Side-chain replacements in a minibinder against a phage protein

Target, a phage protein: MKNLEELKNRAIESGFKYAYGRFEEEVTPPHLIVTSPESDNFSADDKVFLKVNSLILELTTIKKDLEIENKIEENILYDVVWSKEETNIDDENVYNVSYFFEI

Starting binder: SRYVITYKIKRKGKYYYVNIEARRRGKILKLKVKIYYDGKKYYATFDFKFPVKGFSKLREVMRFIRKIVRNIVKRL

All structures and binding outcomes here come from computation, not experiment.

Round 1. R66K changes a residue in the binder's first helix, where Arg66 hydrogen-bonds to target Thr87. When it is introduced into the starting design, predicted binding improves. Lys66 keeps the hydrogen bond and also packs against Thr87, perhaps because its slimmer tip lets the aliphatic chain settle closer. This variant becomes the template, the best design so far and the basis for further replacements.

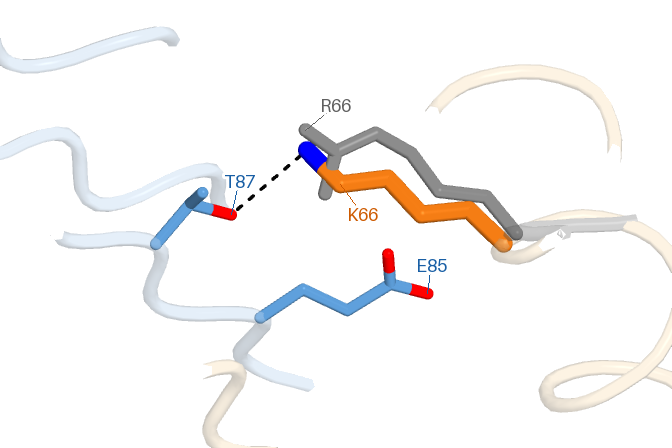
R66K near target Glu85 and Thr87, with the old side chain gray, the new one orange and target residues blue. Dashes in these pictures mark polar contacts in a single prediction; the text counts only contacts that most of the models share.

Round 2. I9V/K66S shortens two side chains. Ile9, in the binder's first strand, pairs its backbone with target Asn88 and Asp90 and rests on Ile89, while Lys66 engages target Thr87. Carrying both replacements, the binder is predicted to attach less firmly, and the template stands. Val9 keeps the isoleucine's contacts, but Ser66 trades Thr87 for a hydrogen bond to target Glu85. Binder Tyr7 and Arg70 gain contact with that glutamate, Tyr3 loses it, and Val4 leaves target Lys84. Serine's short reach is a plausible cause, though it is not tested alone.

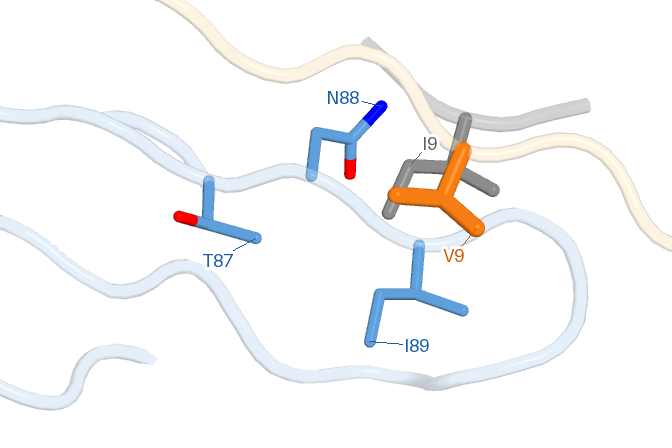
I9V with target Thr87, Asn88 and Ile89.

Round 3. R2P/V4H alters loop residue Arg2, which lies against target Trp82, and strand residue Val4, which touches target Lys84. In this variant, predicted recognition of the target is better, and it becomes the template. Pro2 rests on target Val81, while His4 retains Lys84 and adds a hydrogen bond to target Glu86. Proline may steady the loop, and histidine offers a polar partner that valine cannot, but their contributions are not separated.

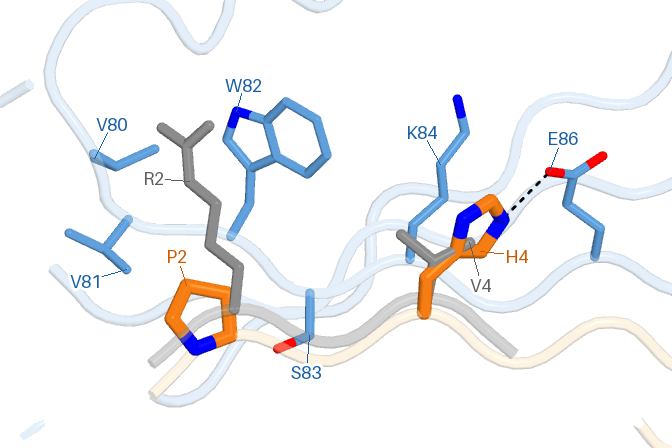
R2P/V4H with target Val81, Trp82, Lys84 and Glu86.

Round 4. Y7F removes the hydroxyl from Tyr7, a strand residue that pairs with the backbone of target Glu86 and Asn88 and leans on Thr87. The binder with Y7F is predicted to underperform the template and is set aside. Phe7 preserves those contacts, yet binder Tyr3 loses its hydrogen bond to target Glu85. The hydroxyl may help organize the polar groups around that glutamate.

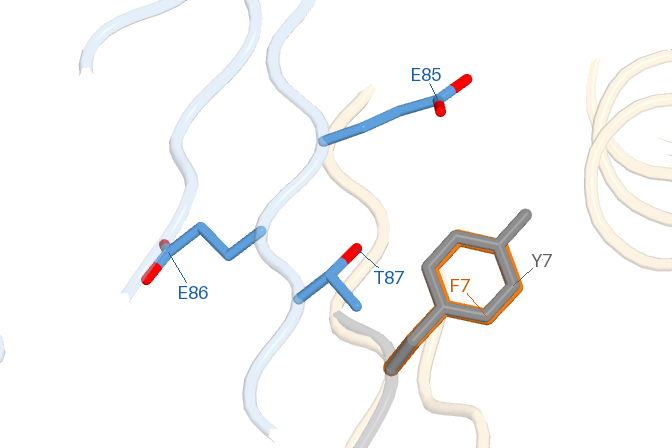
Y7F with target Glu85, Glu86 and Thr87.

Round 5. I9V/M62L combines the trimming of Ile9, which touches target Ile89, with a change at helix residue Met62, which has no stable target contact. When the pair enters the template, modelled binding improves, and both are carried forward. Val9 retains its backbone pairing and packing, and Leu62 now meets Ile89 too. Enclosing this hydrophobic side chain between strand and helix probably helps, although leucine cannot be given sole credit.

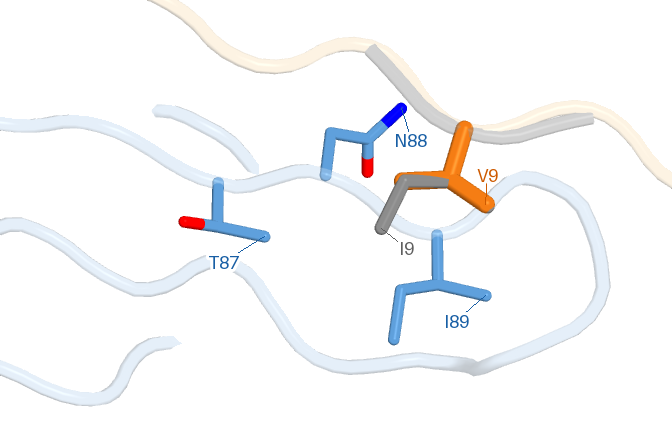
I9V beside target Thr87, Asn88 and Ile89.

Round 6. L62W/R70H replaces Leu62, the helix's contact with target Ile89, and Arg70, which forms a salt bridge with target Glu85 and lies against Phe100. Carrying these replacements, the binder is expected to attach far less firmly, and neither is kept. No reliable bound arrangement emerges, so new contacts cannot be read. Tryptophan may be too bulky, and the shorter, mostly neutral histidine is unlikely to reproduce the salt bridge.

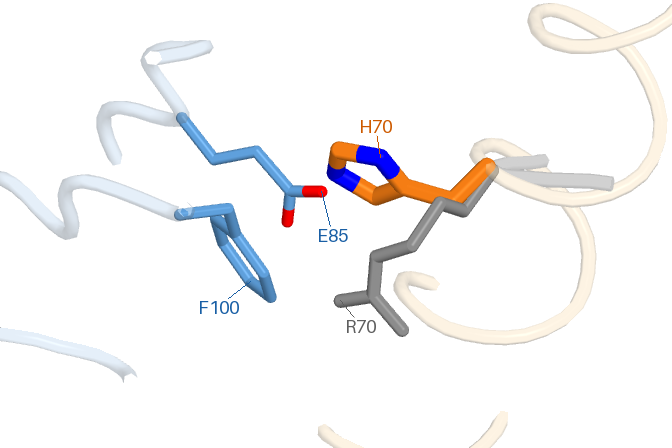
R70H laid onto the earlier design's pose, with target Glu85 and Phe100.

Round 7. K66R restores arginine where Lys66 both hydrogen-bonds to and packs against target Thr87. In the K66R variant, computed recognition is poorer, so lysine stays. Arg66 only grazes target Glu85 and Thr87. Since both residues are positive, this result and round 1 suggest that side-chain shape matters here.

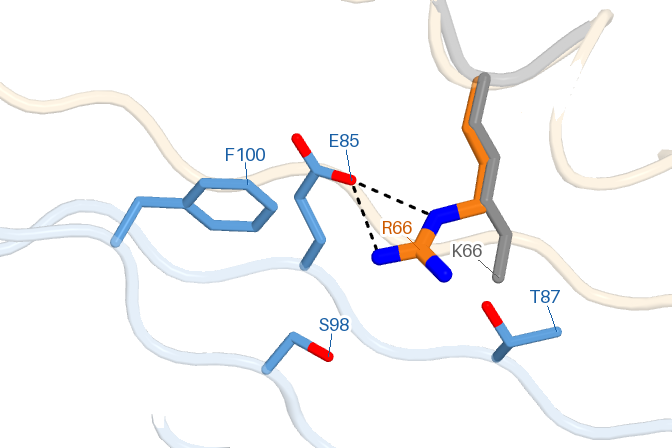
K66R with target Glu85, Thr87, Ser98 and Phe100.

Round 8. I5L/K10Q changes two strand residues. Ile5 pairs with the backbone of target Lys84 and Glu86 and touches Glu85, while Lys10 rests on target Asp90. The binder with I5L/K10Q roughly matches the template in predicted binding and is not adopted. Both new residues keep the old contacts. Binder Arg11 gains a hydrogen bond to Asp90 involving the backbone, while Tyr3 loses its hold on Glu85, so gain and loss may cancel.

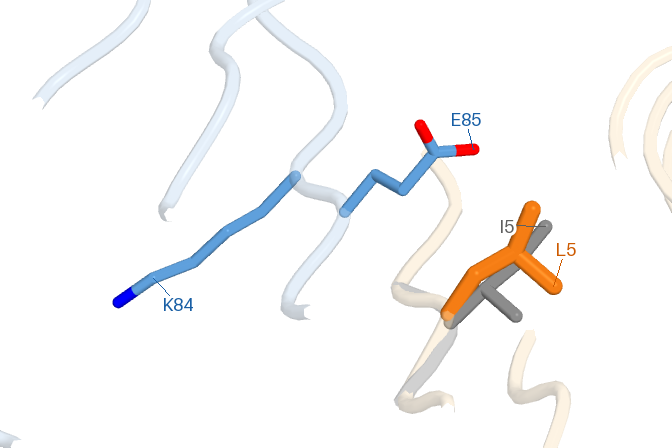
I5L with target Lys84 and Glu85.

Round 9. R59K/K66R exchanges basic residues in the helix, where Arg59 has no persistent target partner and Lys66 holds target Thr87. When both are introduced, predicted binding weakens, and the template is retained. Lys59 likewise finds no partner, and Arg66 gives up Thr87 for a salt bridge with target Glu85. That bridge apparently does not make up for the loss, in keeping with round 7, though R59K may also contribute.

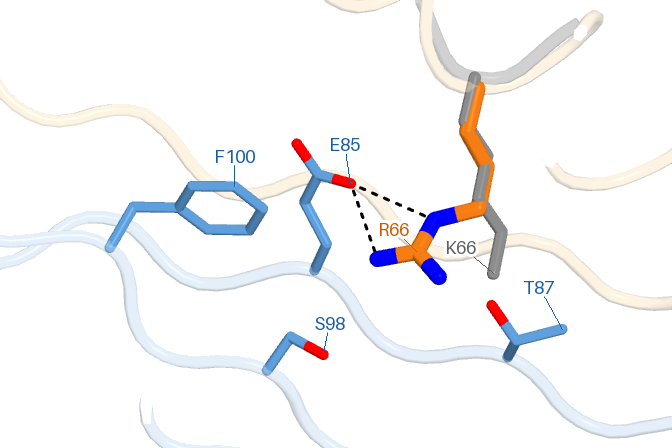
K66R beside target Glu85, Thr87, Ser98 and Phe100.

Round 10. Y3H/T6I alters Thr6, which only brushes target Glu86, and loop residue Tyr3, which makes backbone hydrogen bonds with target Ser83 and Lys84, packs against Ser83 and Glu85, and hydrogen-bonds to Glu85. Carrying the pair, the binder is predicted to attach about as firmly, leaving the template unchanged. His3 keeps the tyrosine's contacts and adds a hydrogen bond to Ser83, and Ile6 settles against Glu86. Another polar ring thus seems acceptable at position 3, but the added contacts bring no evident benefit.

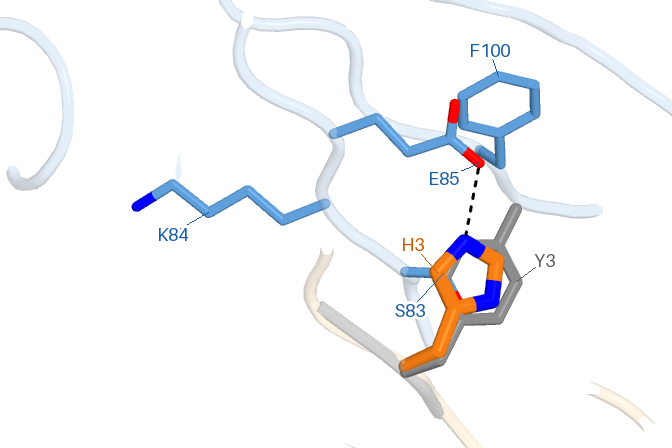
Y3H with target Ser83, Lys84, Glu85 and Phe100.

Round 11. K10H/R59E replaces Lys10, which lies against target Asp90, and reverses the charge of Arg59, which lacks a stable contact. In this variant, predicted recognition is far poorer, and it is discarded. The binder cannot be placed on the target with confidence. Losing positive charge may be costly against so acidic a surface, but neither replacement can be singled out.

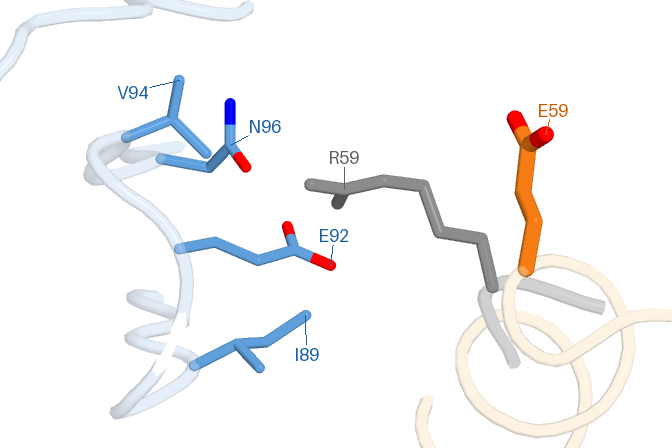
R59E laid onto the earlier design's pose, with target Ile89, Glu92, Val94 and Asn96.

Round 12. R59M changes only Arg59, putting an uncharged chain at a position with no lasting target contact. The binder with R59M is predicted to fall far short of the template and is dropped. Again there is no dependable bound structure. Direct contacts do not explain this result; arginine may supply longer-range attraction to acidic target residues such as Glu92, or support the binder's own fold.

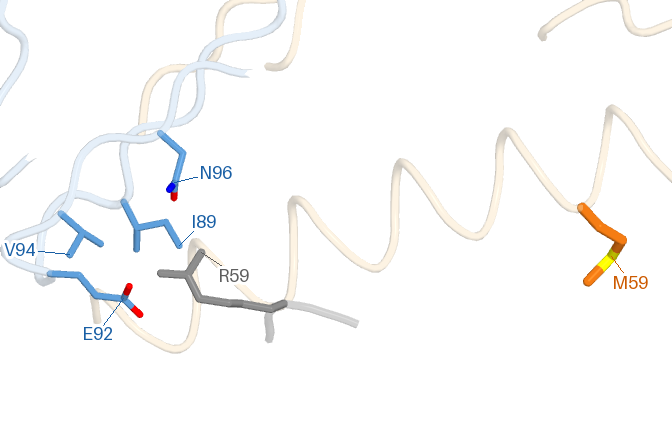
R59M laid onto the earlier design's pose, with target Ile89, Glu92, Val94 and Asn96.

Round 13. Y3N/Y7K removes two aromatic rings, that of Tyr3 on target Ser83 and Glu85 and that of Tyr7 on target Thr87. When these replacements enter the template, computed binding is greatly weakened, and they are not kept. The modelled complex is too uncertain to assign contacts. Both tyrosines also pair with the target's backbone, and their rings may help shield and position that pairing.

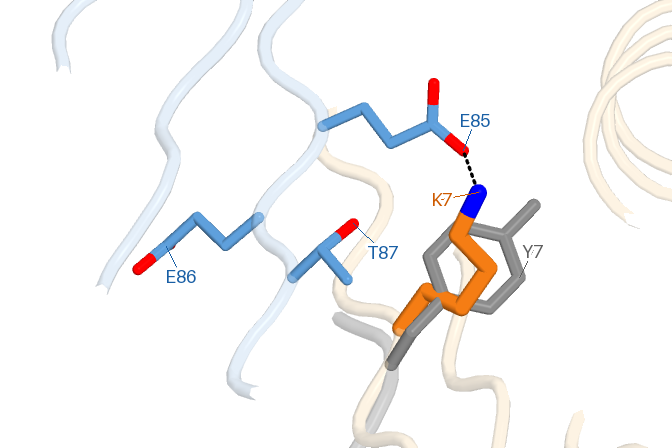
Y7K with target Glu85, Glu86 and Thr87.

Round 14. K8Q changes strand residue Lys8, which makes only glancing contact with target Asn88. Carrying K8Q, the binder is expected to attach with about equal firmness, so the template stands. Gln8 packs against Asn88 and hydrogen-bonds to it. The amides suit each other, but their bond may merely replace ones made with water.

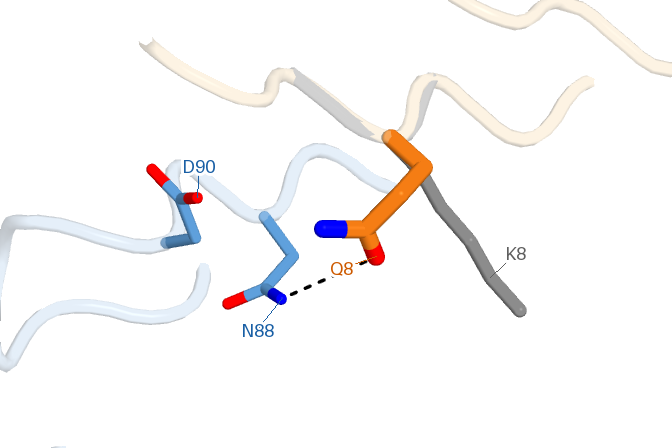
K8Q with target Asn88 and Asp90.

Round 15. I5V/Y7F trims Ile5, which touches target Glu85, and Tyr7, which covers target Thr87. In this variant, modelled recognition is poorer, and neither replacement is retained. Backbone pairing survives, but Val5 and binder Tyr3 both lose Glu85. Phe7 and binder Lys66 now pack against it, the lysine also forming a salt bridge. This rearrangement seems not to rescue Y7F, which is unfavorable alone, and the cost of valine remains unclear.

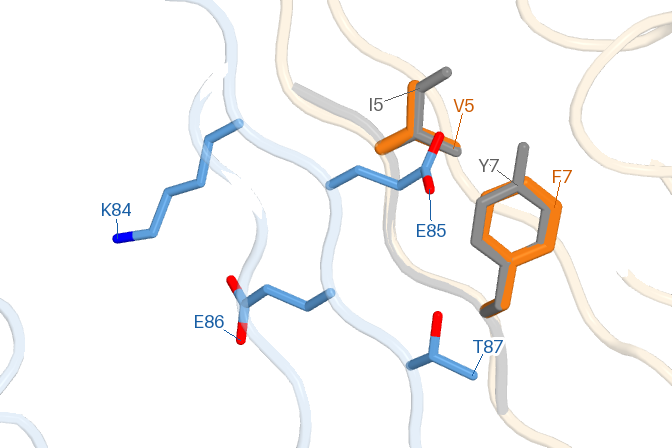
I5V/Y7F with target Lys84, Glu85, Glu86 and Thr87.

Round 16. K10L/R70I puts hydrophobic residues in place of Lys10, on target Asp90, and Arg70, which engages target Glu85 and Phe100. The binder with this pair is predicted to roughly match the template, which stays. Leu10 still touches Asp90, but Ile70 has no stable partner, and binder Tyr3 and Ile5 lose Glu85. Binder Tyr7 now packs against Glu85, while Arg11 gains a backbone hydrogen bond to Asp90 and a salt bridge with target Asp91. These gains may offset the losses.

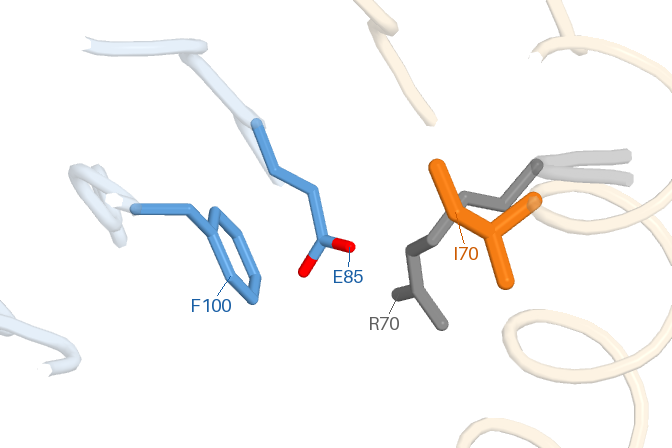
R70I with target Glu85 and Phe100.

Round 17. H4L/L62F changes His4, which touches target Lys84 and hydrogen-bonds to Glu86, and Leu62, which meets target Ile89. When both are introduced, predicted binding is much weaker, and the template is kept. Leu4 and Phe62 retain the packing partners, but the bond to Glu86 disappears. That loss may combine with a poor fit for a large ring at position 62, as suspected for tryptophan in round 6.

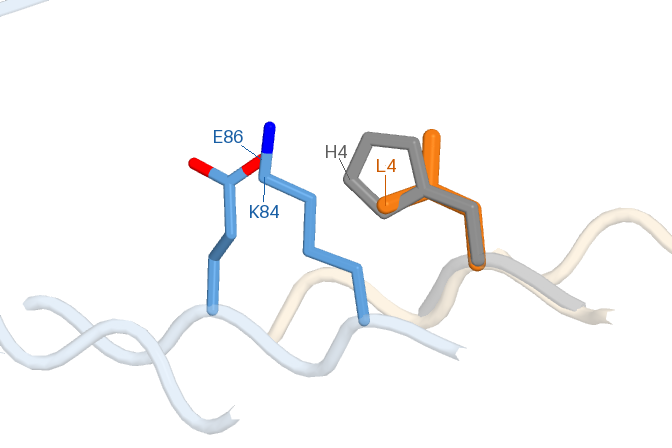
H4L with target Lys84 and Glu86.

Round 18. Y7A/R59P replaces Tyr7, whose ring lies on target Thr87, and Arg59, which has no regular target partner. Carrying these replacements, the binder is predicted to attach far less firmly and is set aside. Ala7 keeps its backbone pairing, but neither it nor binder Lys66 packs against Thr87, and Pro59 makes no stable contact. Uncovering Thr87 probably hurts, while proline removes a positive charge and may distort the helix.

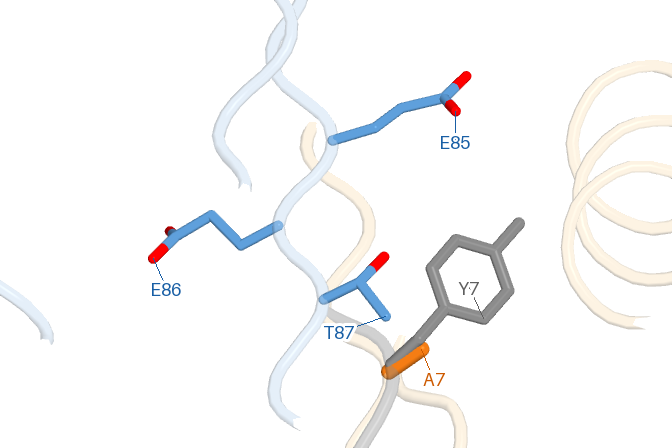
Y7A with target Glu85, Glu86 and Thr87.

Round 19. P2N/T6E alters Pro2, which rests on target Val81, and Thr6, which scarcely reaches target Glu86. In this variant, predicted recognition is poorer, so the template is unchanged. Asn2 loses Val81 and only skims target Trp82 and Ser83, while Glu6 presses its negative charge close to Glu86. Lost packing and charge repulsion are both plausible causes.

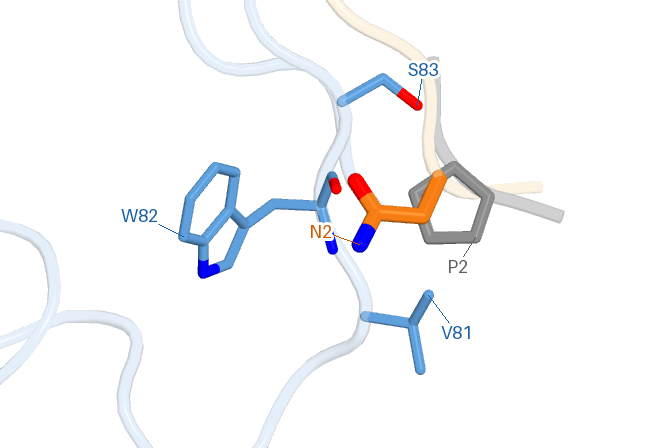
P2N with target Val81, Trp82 and Ser83.

The best design overall is the template from round 5, carrying R2P/V4H/I9V/M62L/R66K. It is predicted to bind far better than the starting design, and its interface is modelled with confidence.

Final binder: SPYHITYKVKRKGKYYYVNIEARRRGKILKLKVKIYYDGKKYYATFDFKFPVKGFSKLREVLRFIKKIVRNIVKRL

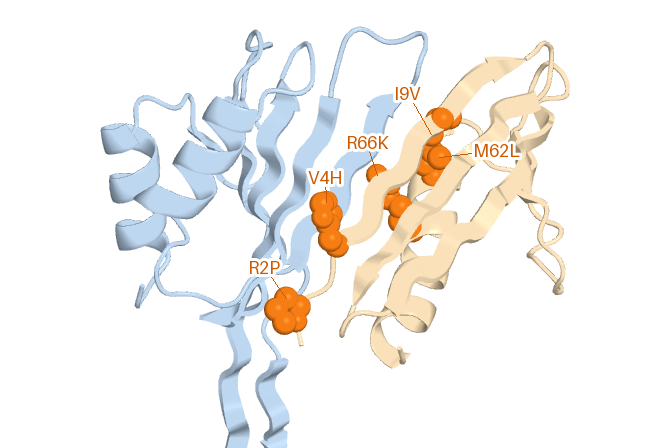
The whole final complex, with the target pale blue, the binder pale orange and side chains that differ from the start as orange spheres.

The predictions favor a binder that pairs its backbone, through positions 3, 5, 7 and 9, with the target from Lys84 to Asp90. Along this stretch they favor a polar ring at 3 and an aliphatic residue such as isoleucine or leucine at 5, both against target Glu85. Tyrosine is preferred at 7, over target Thr87, and valine suits 9, beside target Ile89. Proline at 2 and histidine at 4, favorable as a pair, supply packing on target Val81 and a hydrogen bond to target Glu86.

From the binder's helix, the predictions favor leucine at 62 against Ile89, lysine at 66 against Thr87, and arginine at 59 despite its lack of a stable contact. Binder Arg70 bridges to Glu85, although its loss is tolerated in a variant that gains contacts elsewhere. Positions 8 and 10 appear to allow some variety.

The changes to avoid, on these predictions, are replacing Tyr7 or Arg59 and putting arginine at 66. Serine at 66, large aromatic rings at 62, leucine at 4, asparagine at 2 and an acid at 6 are also suspect, though each is seen only alongside another replacement. Extra contacts do not by themselves ensure stronger predicted binding.